# Fitting a nanobody to the strands of dipeptidase E

How does a binder grip a surface that mixes oily side chains, strand backbone and charges of both signs? The hydrophobic groups favor burial, while polar groups need new partners for any water they lose. This is the problem posed by our site on peptidase S51 dipeptidase E from Bifidobacterium.

Target: MKQLFLTSSFAEVADKVEDAAGDSLKGRTVAFIATANLPEESDWYVRDARKAFADLGCRIDELEISTADQDTIRKSLEEDELIYLSGGNTFFLLQELQKTGAGEQIKDQVNRGKLYIGESAGSVVTGPDIAYLEAMDPRSAAPDLTSTEGLNLVDFHPLPHYTEEPFAETNYQIIEQYRDSLPIVAITNSQVIRVCDRCLSIL

Starting nanobody: QVQLQESGGGLVQAGGSLRLSCAASGSSFSTKYMGWYRQAPGKQRELVAVIFGSYTNYADSVKGRFTISRDNAKNTVYLQMDSLRPEDTAVYYCNADRVFFGGDSYWGQGTQVTVSS

Here is the predicted structure of the unmutated complex.
């Protein structure tokens, strides 16, 4: 059973994750992938997410896919009980997922029922294509990216930070440009897209 | 502009079934978000079921008893309501949204469902 918990700001909604998963996460291991943050100037949301998992009682396995060797990536994704991808630059994240093959491994694990938790960029990348995010994230951070095809874990396009400053104007522009051609699902910082196989809800 | 027209409501005995229909019309109707909400007297309007592409979601109180479906050719969404209970008595509203939870919402006028004991 495929399970995704897609957020704008994970720390703000972490209290919802155990109910959505149908079980406690205490003692569970999380493959904590903050790759999207690497080109960013600030990391406060990554630190907040790390604290949120610790407060849930999780054991954090820090996994930097851009530098880890292939055996480490494979072992962590296979053995850890949860997968988390942080916010940051979506195009850079996708580039690194493609270059390392971690994207296909994540898809395999999630399709086998491993819980995926995405934040901002980590939510967007699960869709069919990320090109719609160009107004929000600079594509220049990902000079080696050759395809904007996402992970295809969901068949809609997440749009995080809906109505939230400083993203509000950019979100409006994206919606105006794409709402008639793409199935967009927009969420605020306090909302979550929960996917459970063919069930979709906004928490 | 989208117009929504509900039909299929009525009076039914507990344990019975009804099928609600909501036909959508209007130019440029491209939204994939449609659903049913209900409002009992003195209560807030609550979600019953939503359909979006291949996804559905149901309120806990109706899971296993109600089924939402969509006929894209007729631009119509249906709510099959089985094993009806007196607590299901409400006005049922069809809803459509161009951007899920963030766009223009369109509502029908509602159809009454009354479940007698």
């Amino acid at each position: 059973m495929k399970q995704l918990f897609l957020t704008s700001s994970f720390a703000e909604v972490a209290d919802k994750v155990e109910d959505a998963a149908g079980d406690s996460l205490k003692g569970r291991t999380v493959a904590f992938i903050a790759t999207a943050n690497l080109p960013e100037e600030s990391d406060w949301y990554v630190r907040d997410a790390r604290k949120a998992f610790a407060d849930l009682g999780c054991r954090i396995d820090e996994l930097e896919i851009s530098t880890a060797d292939q055996d480490t990536i494979r072992k962590s994704l296979e053995e850890d009980e949860l997968i988390y991808l942080s916010g940051g630059n979506t195009f850079f994240l996708l580039q690194e997922l493609q270059k390392t093959g971690a994207g296909e491994q994540i898809k395999d694990q999630v399709n086998r029922g491993k819980l995926y938790i995405g934040e901002s960029a980590g939510s967007v990348v699960t869709g069919p294509d990320i090109a719609y995010l160009e107004a929000m994230d600079p594509r220049s951070a990902a000079p080696d990216l050759t395809s904007t095809e996402g992970l295809n874990l969901v068949d809609f396009h997440p749009l995080p930070h809906y109505t939230e400053e400083p993203f509000a104007e950019t979100n409006y522009q994206i919606i105006e440009q794409y709402r008639d051609s793409l199935p967009i699902v927009a969420i605020t910082n306090s909302q979550v897209i929960r996917v459970c196989d063919r069930c979709l809800s906004i928490l | 502009q989208v117009q929504l027209q509900e039909s299929g409501g009525g009076l039914v005995q507990a344990g019975g079934s009804l099928r609600l229909s909501c036909a959508a019309s209007g130019s440029s109707f491209s939204t994939k978000y449609m659903g049913w909400y209900r409002q009992a007297p003195g209560k807030q309007r609550e979600l019953v079921a939503v359909i979006f592409g291949s996804y559905t979601n149901y309120a806990d109180s109706v899971k296993g008893r109600f089924t939402i479906s969509r006929d894209n050719a007729k631009n119509t969404v249906y709510l099959q309501m089985d094993s009806l209970r007196p607590e299901d008595t409400a006005v049922y509203y069809c809803n459509a949204d161009r951007v899920f939870f963030g766009g223009d919402s369109y509502w029908g006028q509602g159809t009454q469902v009354t479940v007698s004991s």

Numbering runs sequentially along each chain, without an antibody scheme. Nothing here is measured: the structures are computed, and each outcome comes from comparing modelled interfaces. Each design is made from the best so far, called the reference, and judged against it.

## 1. T56→F

Would the binder bind better or worse after T56→F in CDR2?

Prediction: Far better. Threonine makes a backbone-to-backbone hydrogen bond with target R198. Phenylalanine keeps it, adds another with L200 and lies against R198, while binder T31 gains contact with target L182. The flat ring may steady the backbone pairing by resting on the arginine. This design becomes the reference.

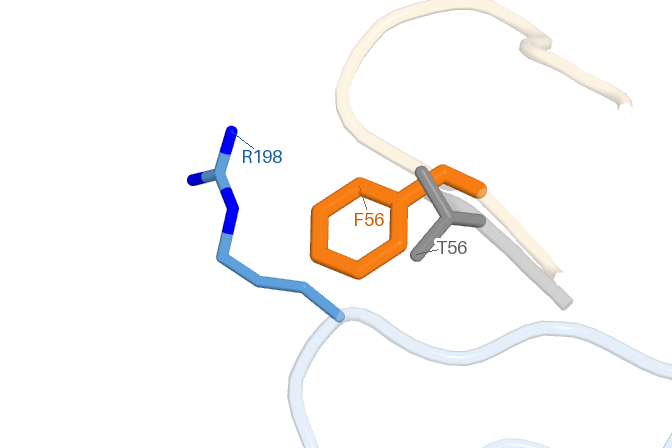
T56→F beside target R198, with the old side chain gray, the new one orange and the target blue. Throughout, dashed lines are the polar contacts of just the one model drawn; the text goes by what most predictions agree on, which may be fewer bonds.

## 2. F52→I/S54→D

Is the CDR2 variant F52→I/S54→D predicted to bind more strongly?

Prediction: No, it appears far weaker, with no reliable binding arrangement. In the reference, F52 covers target F156, P183 and V185, and S54 hydrogen-bonds to D155. An aspartate facing D155 could be repelled, but this design cannot separate the two replacements.

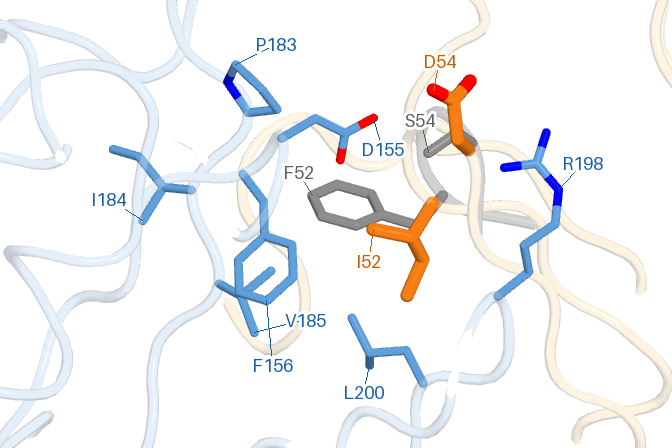
F52→I/S54→D near target D155, F156, P183 and V185.

## 3. F56→I

Might F56→I be expected to bind more poorly?

Prediction: Yes, poorer binding is expected. Isoleucine retains the backbone bond to target R198 but loses the packing there and the bond to L200. Hydrophobicity alone seems insufficient, so F56 stays.

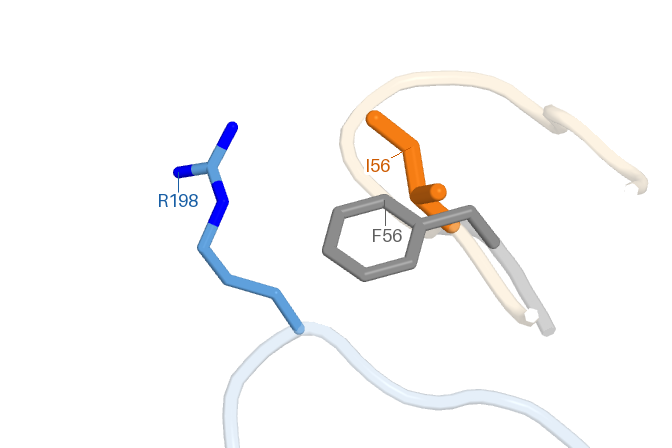
F56→I beside target R198.

## 4. T31→G/F56→M

Would binding be better or worse after T31→G/F56→M, in CDR1 and CDR2?

Prediction: Worse, apparently. T31 rests against target S181, L182 and P183, whereas glycine only grazes P183. Methionine gives up the same R198 packing and L200 bond as isoleucine did. Either replacement could contribute, and neither is kept.

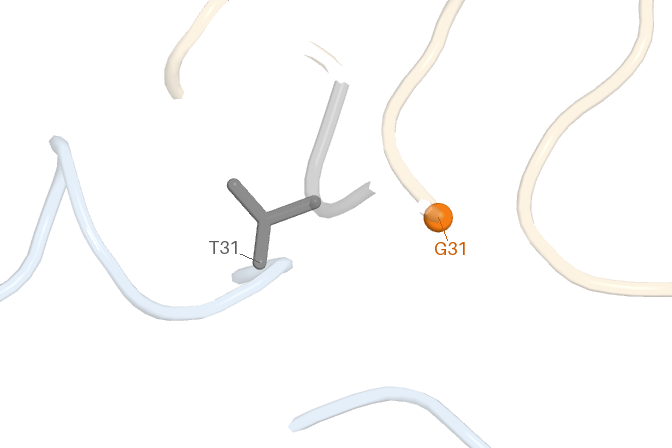
T31→G, with the old binder overlaid on the new pose and no target residue close enough to draw.

## 5. Y55→T

Is Y55→T in CDR2 predicted to strengthen binding?

Prediction: No, binding appears far weaker, and the model finds no dependable complex. Y55 hydrogen-bonds to the backbone of target D155 and nestles among D155, F156, R198 and L200. Threonine also has a hydroxyl, but probably lacks the reach and surface to fill this space.

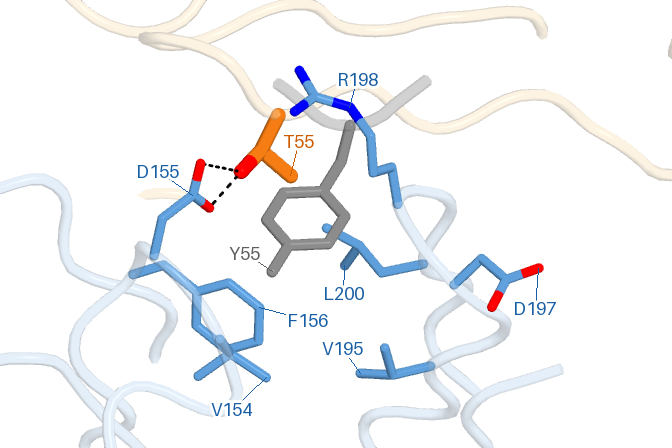
Y55→T among target D155, F156, R198 and L200.

## 6. T31→F

Might T31→F be expected to weaken binding?

Prediction: No; the binder should bind better. Phenylalanine trades threonine's contacts with target S181, L182 and P183 for no lasting contact at all. Neighboring binder K32 gains a hydrogen bond to the D180 backbone and contact with P183, though N57 and F101 each lose an interaction. The benefit may be indirect, through the shape of CDR1. This is the new reference.

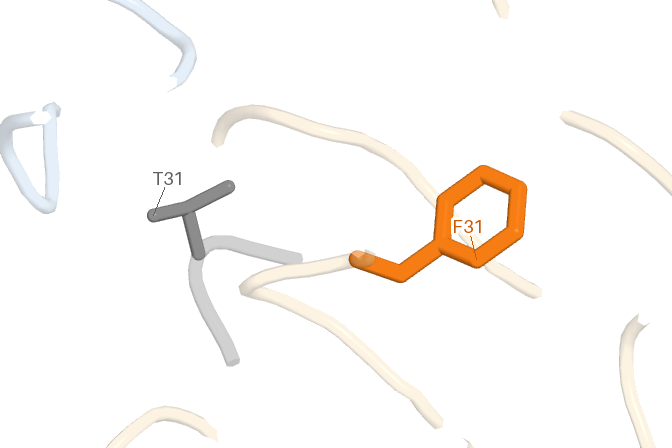
T31→F, with the old binder overlaid on the new pose and no target residue near enough to show.

## 7. F52→K/Y55→F

Would the binder fare better or worse with F52→K/Y55→F?

Prediction: Far worse, with no trustworthy pose. Lysine brings a charge to the hydrophobic patch around target F156 and V185, and phenylalanine lacks the hydroxyl that probably bonds to the D155 backbone. Either could be costly.

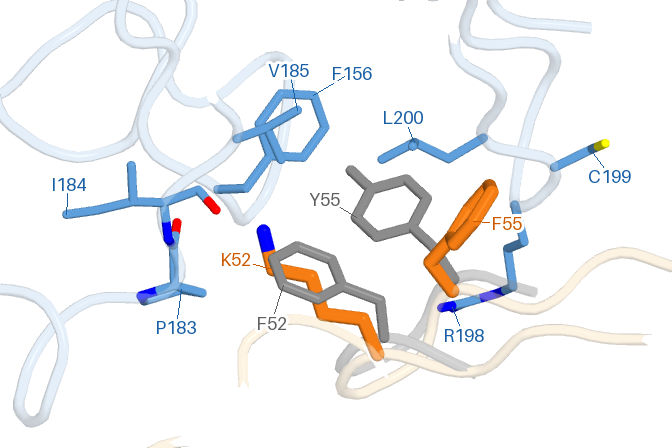
F52→K/Y55→F, overlaid on the earlier design's pose, near target F156, V185, R198 and L200.

## 8. K32→S/G102→R

Is K32→S/G102→R, in CDR1 and CDR3, predicted to bind more strongly?

Prediction: No, it appears to bind more weakly. Serine loses lysine's bond to the target D180 backbone and only brushes P183. Arginine loses glycine's backbone bond to Y162. Length may matter at 32 and compactness at 102, but neither is tested alone.

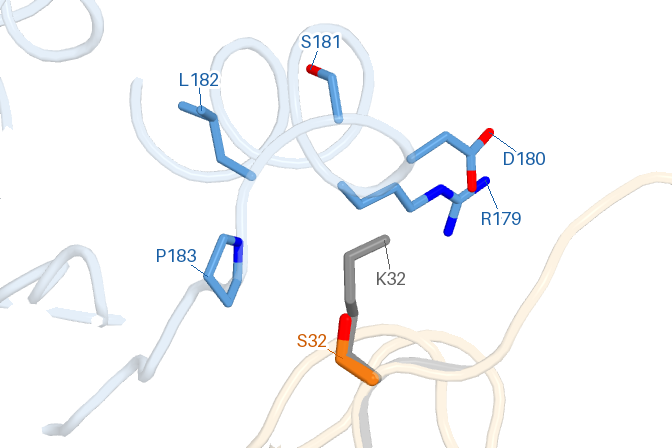
K32→S beside target residues R179 to P183.

## 9. F101→W

Might F101→W in CDR3 be expected to bind more poorly?

Prediction: No; binding should be similar. Phenylalanine touches target Q191, while tryptophan touches I202. The larger ring seems merely to swap partners, so the reference stands.

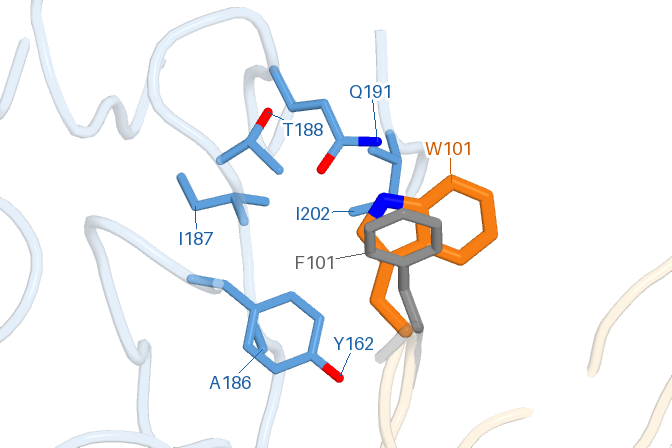
F101→W near target Q191 and I202.

## 10. F100→Y/F101→M

Would binding be better or worse after F100→Y/F101→M in CDR3?

Prediction: Better. Tyrosine preserves phenylalanine's backbone bonds with target I184 and A186 and its packing against V185, L200 and I202. At 101, contact shifts from Q191 to I202. Tryptophan made that shift without benefit, so the contacts do not explain the gain. Both replacements enter the reference.

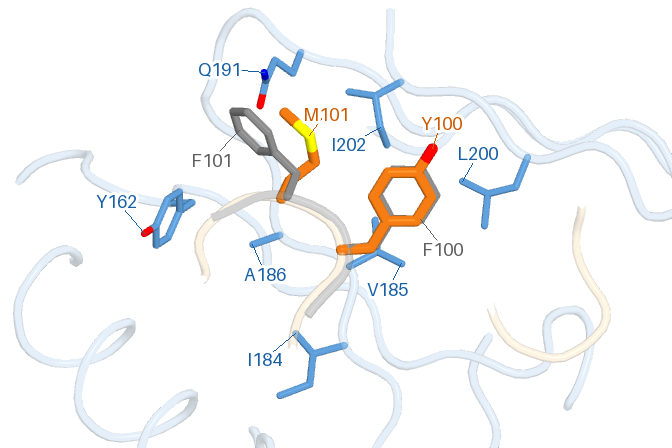
F100→Y/F101→M near target I184, V185, A186, L200 and I202.

## 11. G53→Y

Is G53→Y in CDR2 predicted to bind more strongly?

Prediction: No, it appears weaker. Glycine has no stable target contact, whereas tyrosine reaches D155 and P183, and binder K32 gains contact with target L182. These added contacts leave the decline unexplained, although strain within the binder is possible.

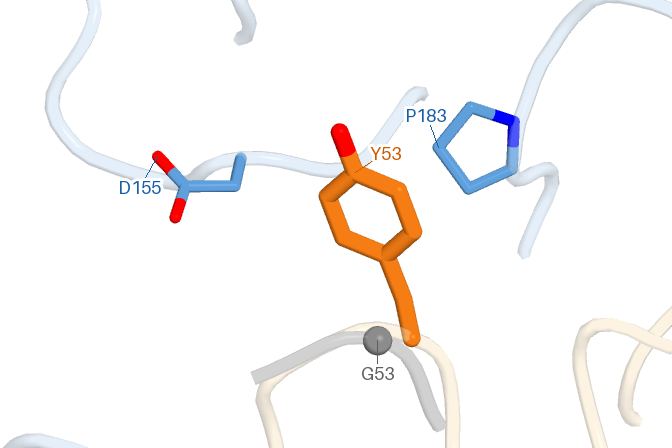
G53→Y beside target D155 and P183.

## 12. Y33→A/G53→Y

Might Y33→A/G53→Y, in CDR1 and CDR2, be expected to bind more poorly?

Prediction: No; it should bind better. Y53 again meets target D155 and P183, while position 33 has no persistent target contact before or after. Binder K32 gains a bond to the R179 backbone, F52 reaches I184, and N57 bonds to S201.

Only A33 distinguishes this from design 11, so it helps when Y53 is present, perhaps by making room for the new ring. The pair joins the reference.

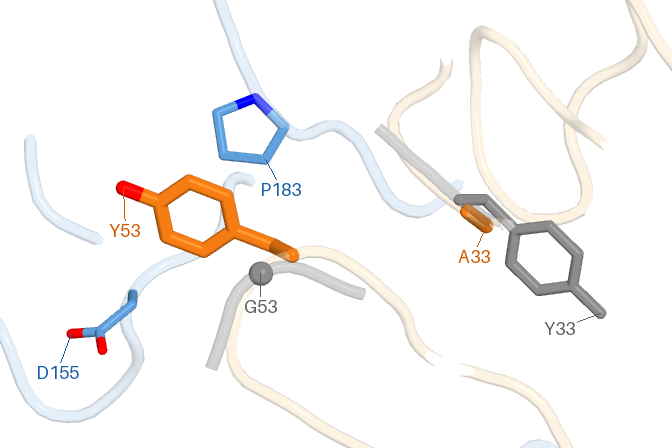
Y33→A/G53→Y, with target D155 and P183.

## 13. F52→I/Y53→F

Would the binder bind better or worse after F52→I/Y53→F?

Prediction: Neither, it should be similar. F52 touches target F156, P183, I184, V185 and L200, while isoleucine keeps only L200. F53 matches tyrosine's contacts, and binder N57 loses its bond to S201. Tolerance of I52 casts suspicion on S54→D in design 2, although the surrounding sequence now differs. The reference is unchanged.

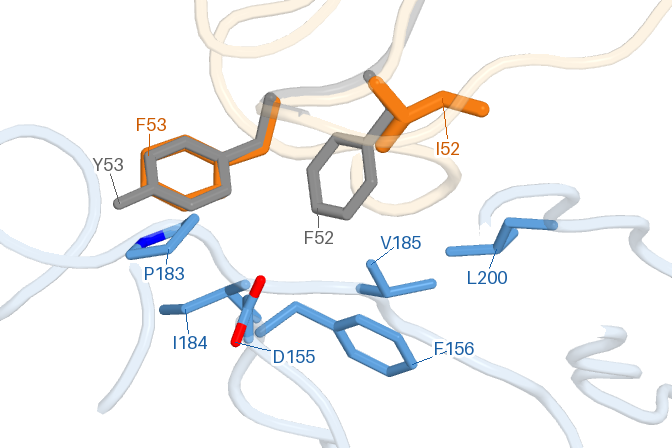
F52→I/Y53→F near target D155, F156, P183 and L200.

## 14. D104→T

Is D104→T in CDR3 predicted to strengthen binding?

Prediction: No, it appears to weaken it. Aspartate forms a salt bridge with target R179, whereas neutral threonine finds no regular partner. Binder F52 also loses contact with I184. The negative charge may be especially useful because binder R98 sits close to the like-charged R179.

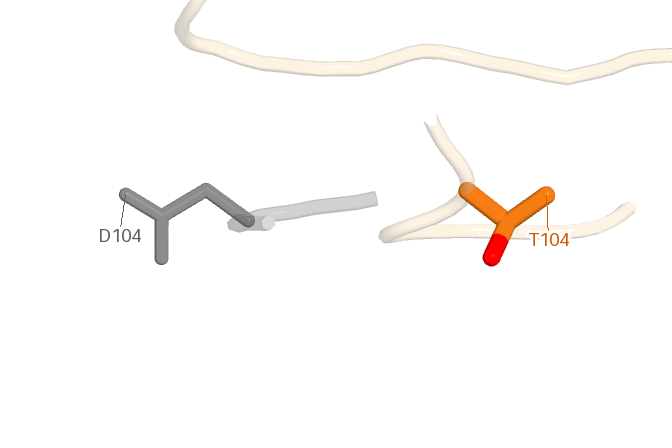
D104→T, with the old binder overlaid on the new pose and no target residue within drawing range.

## 15. K32→N/Y55→D

Might K32→N/Y55→D be expected to bind more poorly?

Prediction: Yes, far poorer binding is expected, with no credible pose. Asparagine may be too short to replace lysine's bonds to the target R179 and D180 backbones. Aspartate removes the ring at 55 and could repel D155. Design 5 suggests that losing the tyrosine might be enough.

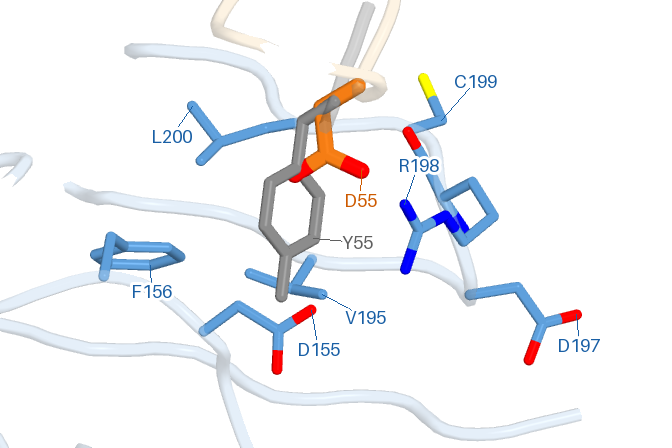
Y55→D, overlaid on the earlier design's pose, near target D155, F156, D197 and R198.

## 16. F52→H/F56→L

Would binding be better or worse after F52→H/F56→L?

Prediction: Worse, apparently. The more polar histidine keeps only target F156 from phenylalanine's broad patch. Leucine preserves both backbone bonds but loses the packing against R198. In CDR3, V99 loses contact with target I175 and Y100 its bond to I184. Neither replacement can be singled out.

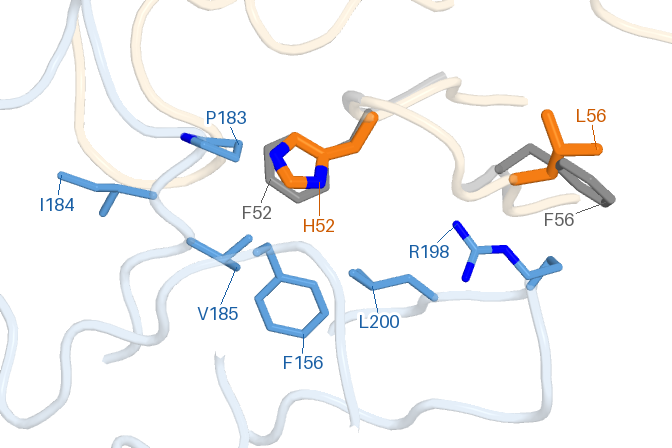
F52→H/F56→L near target F156, V185, R198 and L200.

## What does this target want?

The best is design 12, carrying T31→F/Y33→A/G53→Y/T56→F/F100→Y/F101→M. It is predicted to bind far better than the starting nanobody, with a confidently modelled interface.

Final sequence: QVQLQESGGGLVQAGGSLRLSCAASGSSFSFKAMGWYRQAPGKQRELVAVIFYSYFNYADSVKGRFTISRDNAKNTVYLQMDSLRPEDTAVYYCNADRVYMGGDSYWGQGTQVTVSS

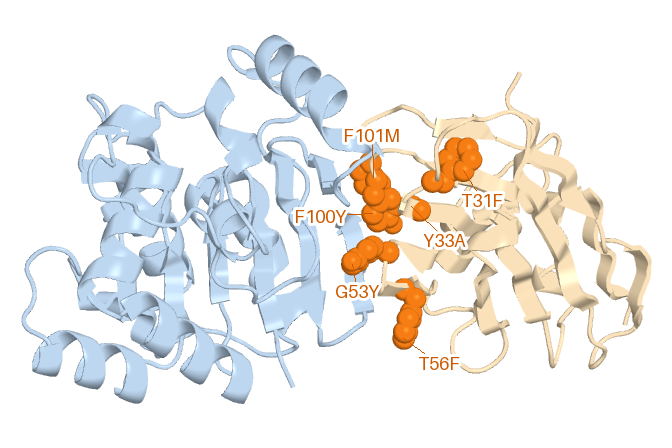
The final complex, target pale blue and binder pale orange, with side chains changed from the start as orange spheres.

The predictions favor backbone pairing supported by aromatic side chains: binder F56 along target R198 and L200, and Y100 along I184 and A186. They favor tyrosine at 55 and a hydrophobic residue at 52, beside target F156 and L200. A ring at 53 helps when paired with alanine at 33. F31 seems to act indirectly, and position 101 accepts several hydrophobic side chains.

Among the polar contacts, the predictions favor keeping binder D104 opposite target R179. Less certainly, they favor the long K32, the small neutral S54 and the compact G102. They disfavor shrinking Y55, replacing F56 with an aliphatic residue and adding Y53 while Y33 remains. Charge at 52 and acids facing target D155 also look risky, though these appear only in paired replacements.